# A nanobody against a bacterial DUF2493 protein

Our target is a bacterial DUF2493 domain-containing protein.

Target sequence: MPARVIVAGSRSFNDGAHLAWSLDRLLARLDQETIILSGGARGADTLGERYAVDRGLSLMREPADWDRYGRAAGMIRNQHMSFLASHLVAFWDGTSPGTRAMIEIARNDRLQVRVVPT

Starting nanobody, numbered sequentially along the chain: QVQLVETGGGLVQAGGSLRLSCAASGSISSFLGMGWFRQAPGKEREFVATIFTLVGATYYADSVKGRFTISRDNGKNMVYLQMHSLKPEDTAIYYCAASRSPDLDTPEKYLYWGQGTQVTVSS

Modelled complex:
């Protein structure tokens, strides 16, 4: 079965080279074909999508439905991604509450979690 | 597989109140959402209410807003539907359902269903 890897982080994260270097190293250790899961937000999500395109990896996009669920939409989407995924790679400055919440959801669902400090 | 069992249905006068309960045989936190649907004779199954188990956000059909309240107790693996100001048109079989999809009003996305409980509202 392919690994389904969530790439997440803050909307202000903009270091695509750091993300690509980190993902190249982390994915090289997987003994599986890899699918990138993205929440579709700006920043780390978008850079993860670009990484998938640049490396010819399959991409699954899971955008939040803000119109339907309002302020809860992001957390609903994050829980749904965690149900679909096997791994999380989070680019986290240690303070972003949205990224903290994604990490906590993934750990509670027993995904393999890697936090990359930014 | 998770089993869902509804209780609390019955006969009630118009204007009255009723509380439905849904017991899950496993953890409800394994679902993204749980909710209630209903089906009156000769009608399609219709969405009533849902609750997202992690965030606790609730959503209601327009026909029941302000009269019905959905809630959950994750520790007891229970979901409840408190119904007030009942009307004869609320008469239906009420079904508890659970989903791992965010499509809250799409019955096809609900993986598990209870057997249903009859609610009859007399005038």
């Amino acid at each position: 079965m392919p690994a389904r890897v969530i790439v997440a982080g803050s909307r202000s994260f903009n270091d695509g080279a750091h993300l690509a270097w980190s993902l190249d190293r982390l994915l090289a250790r997987l003994d599986q074909e890899t699918i990138i899961l993205s929440g579709g937000a700006r920043g780390a999500d978008t850079l993860g999508e670009r990484y998938a395109v640049d490396r010819g990896l399959s991409l699954m996009r899971e955008p939040a439905d803000w119109d339907r669920y309002g302020r809860a939409a992001g957390m609903i989407r994050n829980q749904h991604m965690s149900f679909l995924a096997s791994h999380l790679v989070a680019f986290w400055d240690g303070t972003s509450p949205g990224t903290r919440a994604m990490i906590e959801i993934a750990r509670n669902d027993r995904l393999q979690v890697r936090v990359v400090p930014t | 597989q998770v089993q869902l069992v509804e209780t609390g249905g019955g006969l009630v006068q118009a204007g009255g109140s009723l509380r439905l309960s849904c017991a899950a045989s496993g953890s409800i936190s394994s679902f993204l959402g749980m909710g209630w649907f209903r089906q009156a004779p000769g009608k399609e199954r219709e969405f009533v209410a849902t609750i997202f188990t992690l965030v606790g956000a609730t959503y209601y059909a327009d026909s029941v807003k302000g009269r019905f309240t959905i809630s959950r107790d994750n520790g007891k693996n229970m979901v409840y539907l408190q119904m007030h100001s009942l009307k004869p048109e609320d008469t239906a079989i009420y079904y508890c359902a659970a989903s791992r999809s965010p499509d809250l009003d799409t019955p096809e996305k609900y993986l598990y269903w209870g057997q249903g409980t009859q609610v009859t509202v007399s005038s």

Every structure and outcome here is a model's prediction, and experiments might tell a different story.

## CDR contacts and their surroundings

We begin with V55Q in the binder's CDR2 and L104D in its CDR3, a variant that should bind far less tightly than our template, the starting design. In the template, V55 rests against target M75 and L104 against target Y69. After the edits, the model cannot place the binder reliably. Both swap a greasy side chain for a polar one, which plausibly suits those surfaces poorly, but we can't divide the blame.

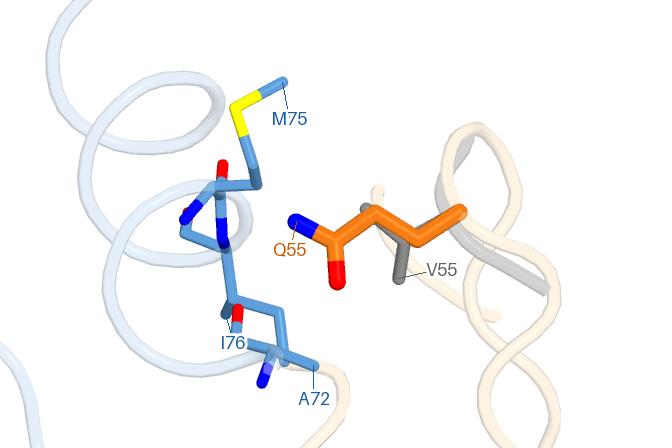
V55Q, laid onto the earlier pose beside target A72, M75 and I76, with the old side chain gray, the new one orange and the target's residues blue. Each close-up shows one of several predicted models, with close polar atoms joined by dashes; the text goes by what most predictions agree on, which may be fewer bonds.

Round two tests S30N and M34I, both in CDR1, and the predicted effect on binding is favorable. Binder position 30 only grazes target F83 before and after, and position 34 makes no lasting contact either way. Elsewhere, binder V55 picks up target I76. Perhaps the loops settle differently, though the contacts say little about why or which edit matters. Both edits enter the template.

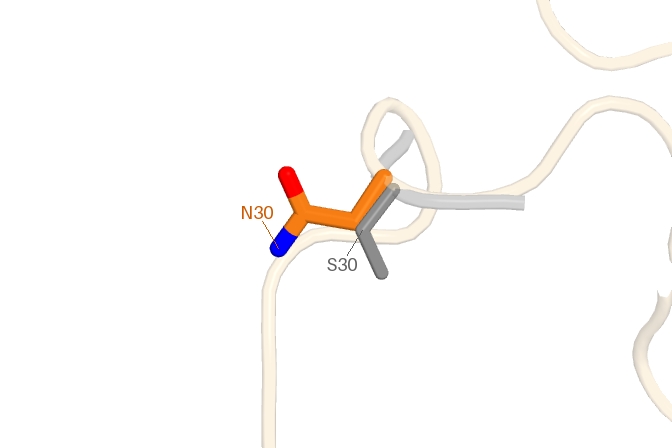
S30N, with no target residue near enough to draw.

Next is F52Y in CDR2, and the computed verdict is a severely impaired binder. The template's F52 lies against target Y69 and I76, whereas the tyrosine variant has no trustworthy placement. The only addition is a hydroxyl, so I infer that this spot is particular about shape and may have no room or partner for a polar tip. We keep F52.

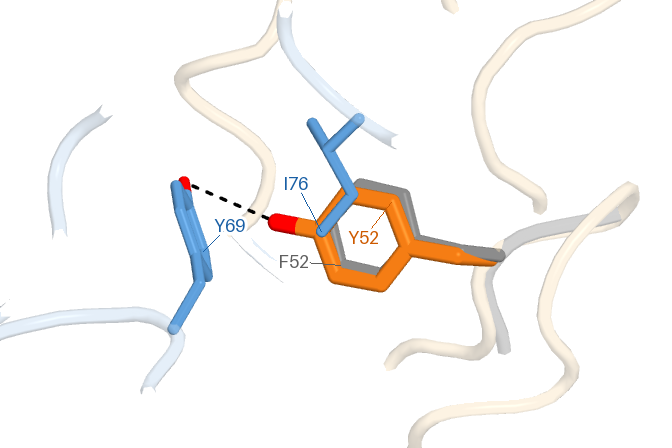
F52Y beside target Y69 and I76.

In round four, the CDR1 variant I28L should bind about as well as the template. Neither isomer holds a contact with the target, so the reshaping appears to be tolerated. Binder V55 gains a contact with target A72, without an evident benefit, and the template stands.

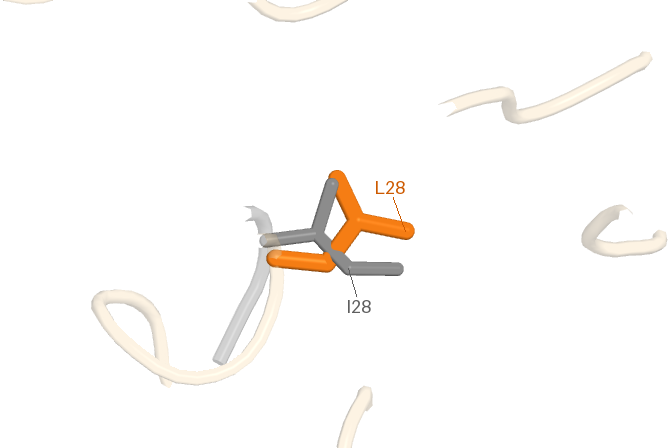
I28L, with no target residue close enough to appear.

## Binder position 59 and target Y69

For Y59N in CDR2 together with R100L in CDR3, the prediction is strongly unfavorable. Binder Y59 does double duty, leaning on target Y69 and hydrogen bonding to its backbone. The shorter asparagine does neither, while leucine at 100 still meets target F83, as the arginine does. Binder V55 gains target A72, but L32 loses target I76 and L104 loses target Y69. The weakened hold on Y69 is a likely contributor, though either edit could be costly.

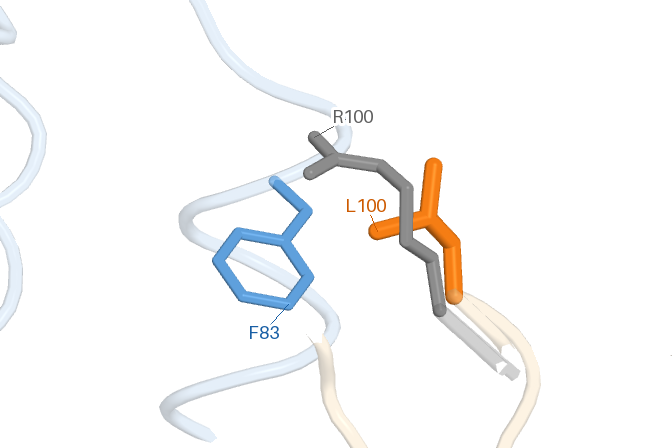
R100L beside target F83.

Round six pairs Y59H with D105A in CDR3, and the model's verdict is an impaired binder. Histidine gives up the tyrosine's packing and hydrogen bond at target Y69 and merely brushes target R68. Alanine has no charge, so the salt bridge from binder D105 to R68 shrinks to a glancing touch. Binder V55 also lets go of target I76, and L104 of target Y69. Either edit could account for the decline.

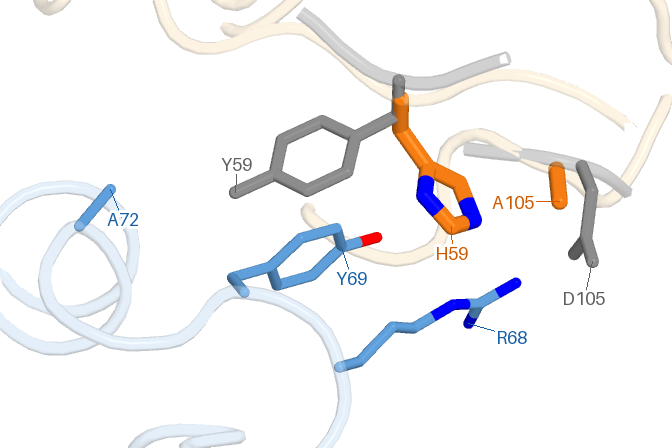
Y59H and D105A with target R68, Y69 and A72.

Now take F31G in CDR1 with Y59S, which should bind much more weakly than the template. Binder F31 only skims target Q79 and F83, while Y59 has its hold on target Y69. With both rings removed, no dependable pose emerges. Serine is probably too short to stand in for tyrosine, and glycine may loosen CDR1, but this round can't separate the two.

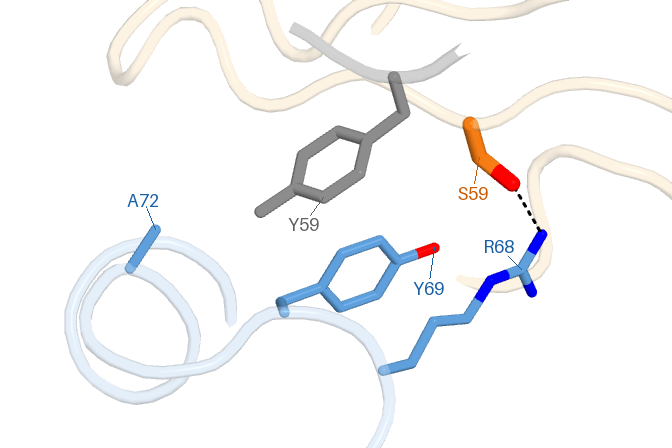
Y59S near target R68, Y69 and A72.

Round eight brings Y59H with R100K, and the computed call is unfavorable. This time histidine does sit against target Y69, though without the backbone hydrogen bond, and lysine preserves the contact with target F83. Binder L104 trades its packing against Y69 for a backbone hydrogen bond to it, L32 loses target F83, and V55 loses target I76. Keeping a ring and a positive charge seems insufficient, and the template retains Y59 and R100.

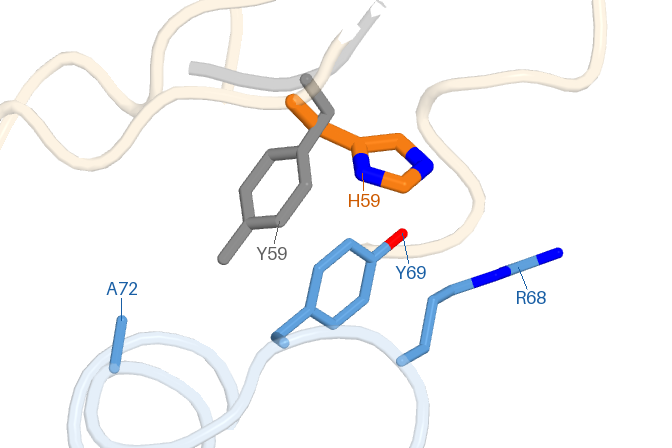
Y59H near target R68, Y69 and A72.

## Across the three loops

We turn to G33S in CDR1, where the predicted verdict is an improved binder. Neither glycine nor serine engages the target steadily, but binder V55 gains target A72. That same contact brings no benefit with I28L, so it is hardly a full explanation. Serine restricts the backbone more than glycine and may steady the loop, although that is an inference. G33S joins the template.

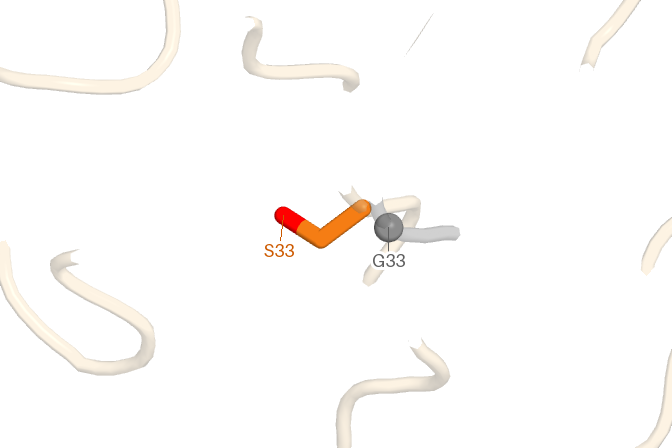
G33S, with no target residue within drawing range.

In round ten, R100L on its own should bind less tightly than this new template. Both side chains lie against target F83, so the contacts don't explain the loss. Arginine can present both a long aliphatic stalk and a flat, charged head to an aromatic ring, and leucine may be an incomplete substitute. We stay with R100.

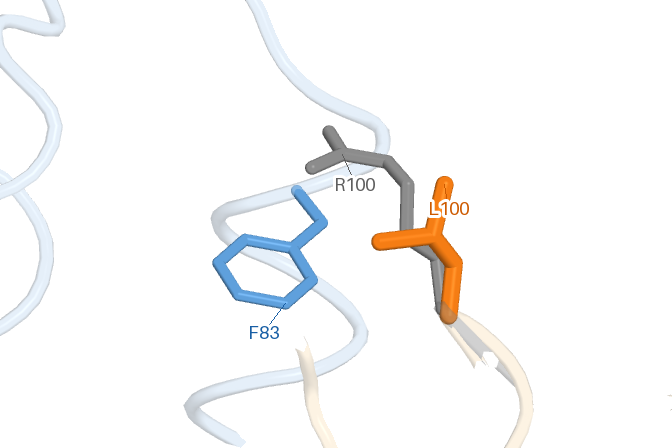
R100L against target F83.

Then comes F52M with R100M, and the predicted call is heavily unfavorable. Methionine at 52 keeps target I76 but exchanges Y69 for Q79, while methionine at 100 stays against target F83. Binder L32 and V55 gain backbone hydrogen bonds to Q79, and V55 reaches target I105. Meanwhile L32 loses target I76, L54 loses I105 and V55 loses A72. The new hydrogen bonds don't rescue the design. A flexible chain may be a poor replacement for the rigid ring at 52, though position 100 could share the cost.

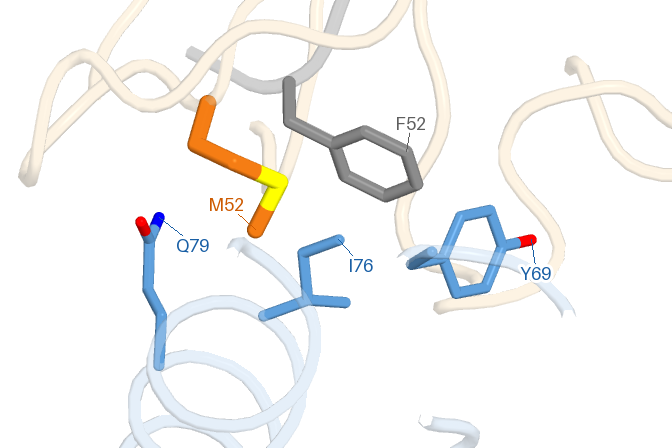
F52M among target Y69, I76 and Q79.

Round twelve is T106R in CDR3, and the modelled verdict is an equivalent binder. Neither threonine nor arginine makes a persistent contact with the target, which probably explains why the added length and charge matter so little. The edit isn't carried forward.

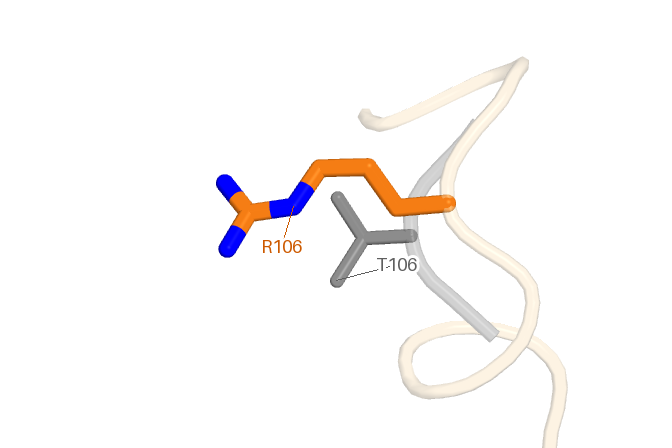
T106R, with no target residue near enough to show.

## CDR2 and the surface around target Q79

The variant combining F31L with A57F in CDR2 should bind less tightly than the template. Leucine at 31 still grazes target F83 but no longer Q79. At 57, alanine just reaches target A72, whereas phenylalanine presses against A72 and M75. That sounds attractive, but watch the neighbors. Binder F52 moves from target Y69 to Q79, L54 moves from Q79 to target D109, V55 gains Q79, and L32 loses target I76. The added bulk may win local contact by displacing the rest of the interface.

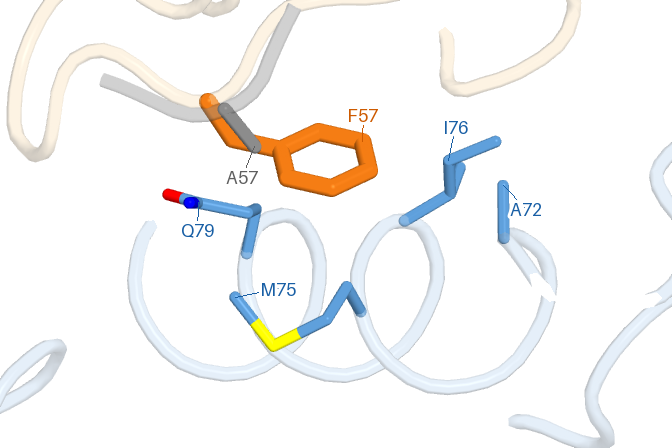
A57F with target A72, M75, I76 and Q79, the earlier binder laid onto the new pose.

Round fourteen combines A57F with S101L in CDR3, and the computed effect is unfavorable. The phenylalanine meets target M75, position 101 gives up its faint touch on target H80, and the binder shifts on the target. We see the same gains and losses at binder L32, F52, L54 and V55 as in the previous round. That makes the shared A57F the natural suspect, although it isn't tested alone. The template keeps its alanine.

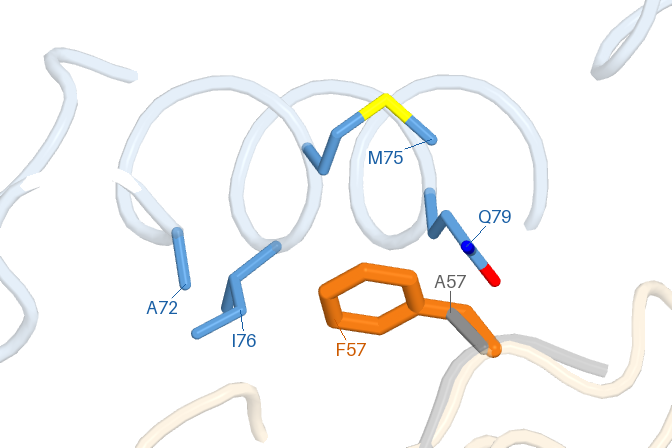
A57F near target A72, M75, I76 and Q79, with the earlier binder superposed on the new pose.

For L54R with Y59E, both in CDR2, the predicted verdict is an impaired binder. Leucine at 54 lies against target Q79 and I105. Arginine keeps Q79, swaps I105 for F83, and forms a salt bridge with target D109. Glutamate at 59 still touches target Y69 but lacks the backbone hydrogen bond, and binder V55 loses target A72. Exposed salt bridges often bring little net gain because water competes for both charges, and whatever this one offers does not offset the other changes.

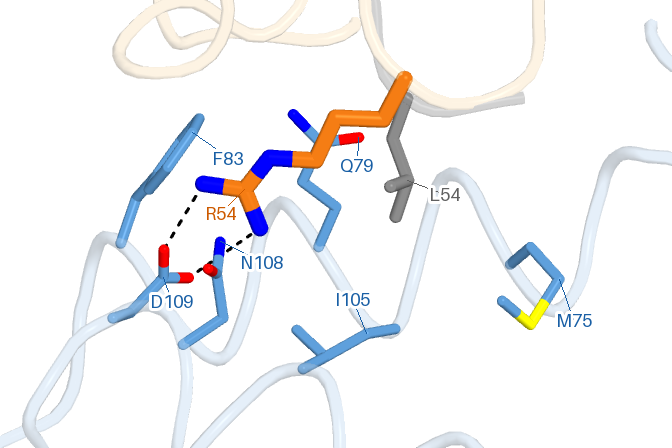
L54R among target M75, Q79, F83, I105, N108 and D109.

In round sixteen, T53H in CDR2 should bind more weakly than the template. Binder T53 hydrogen bonds to target Q79, and histidine holds no contact at all. The lost bond may contribute, as may putting a bulky ring where a compact, beta-branched side chain sits.

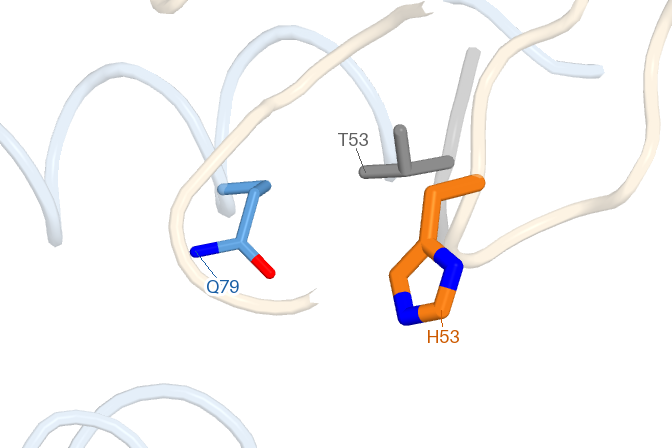
T53H beside target Q79.

With T53K and R100W together, the prediction is sharply unfavorable. Lysine likewise drops the hydrogen bond to target Q79, and its long, charged chain finds no replacement. Tryptophan maintains the contact with target F83, so simply touching that ring is no guarantee. The contacts don't account for the size of this loss, and we can't assign it to one edit.

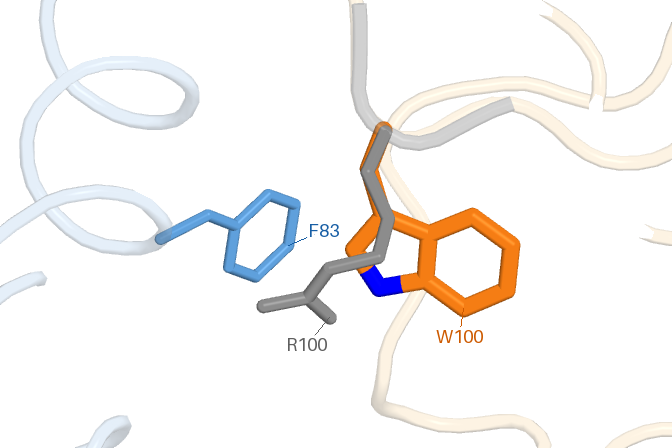
R100W beside target F83.

Round eighteen pairs T53I with L104M, and the model's verdict is an improved binder. Isoleucine also forfeits the hydrogen bond to target Q79, so that bond is dispensable in this combination. Unlike histidine or lysine, it keeps threonine's beta branch, which may help preserve the loop's shape. At 104, leucine's packing against target Y69 gives way to methionine lying against both R68 and Y69, with a backbone hydrogen bond to Y69. That broader hold is a plausible source of the gain, but neither edit is isolated. Both are adopted.

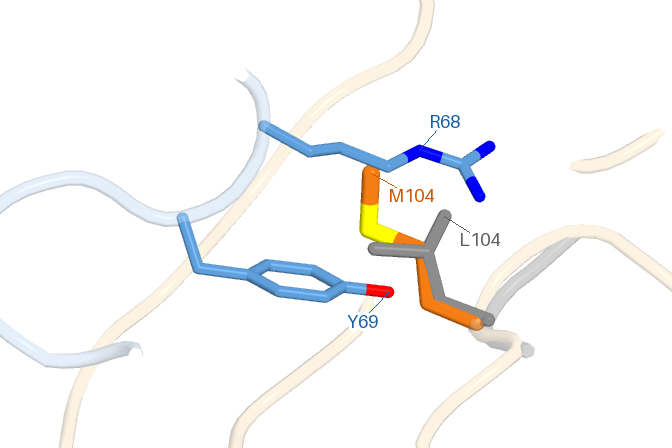
L104M with target R68 and Y69.

## The interface as a whole

The best design carries S30N, G33S, M34I, T53I and L104M. It is predicted to bind far better than the starting nanobody, and its interface is modelled with confidence.

Final sequence: QVQLVETGGGLVQAGGSLRLSCAASGSISNFLSIGWFRQAPGKEREFVATIFILVGATYYADSVKGRFTISRDNGKNMVYLQMHSLKPEDTAIYYCAASRSPDMDTPEKYLYWGQGTQVTVSS

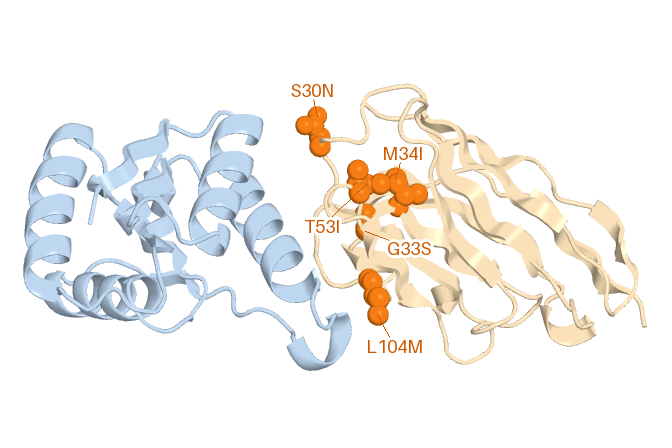
The whole final complex, with the target pale blue, the binder pale orange and the side chains that differ from the start as orange spheres.

So what does this target want? The predictions favor a close hold on its helical surface, centered on Y69. Binder F52 supplies a nonpolar ring against Y69 and I76, and Y59 supplies a ring plus a hydrogen bond to the Y69 backbone. In CDR3, P102 and M104 make backbone hydrogen bonds to Y69, with the proline also resting against target H80 and the flexible methionine spanning R68 and Y69. An acidic side chain at binder 105 pairs with target R68.

Across the rest of the surface, the predictions favor medium-sized hydrophobic side chains: binder L32 against target Q79, H80 and F83, L54 against Q79 and I105, and V55 against A72 and M75. They prefer arginine at binder 100 for target F83, a small residue at 57 and probably a beta-branched one at 53. They also favor N30, S33 and I34 in CDR1, which make little or no direct contact.

What they discourage is replacing F52, Y59 or R100, adding bulk at 57, or putting polar side chains at 55 and 104 together. Much of that evidence comes from paired edits, so it is firmest for F52Y and R100L, each tested alone. And in these models, a new contact is no sign of progress when it comes at the expense of the hold on target Y69.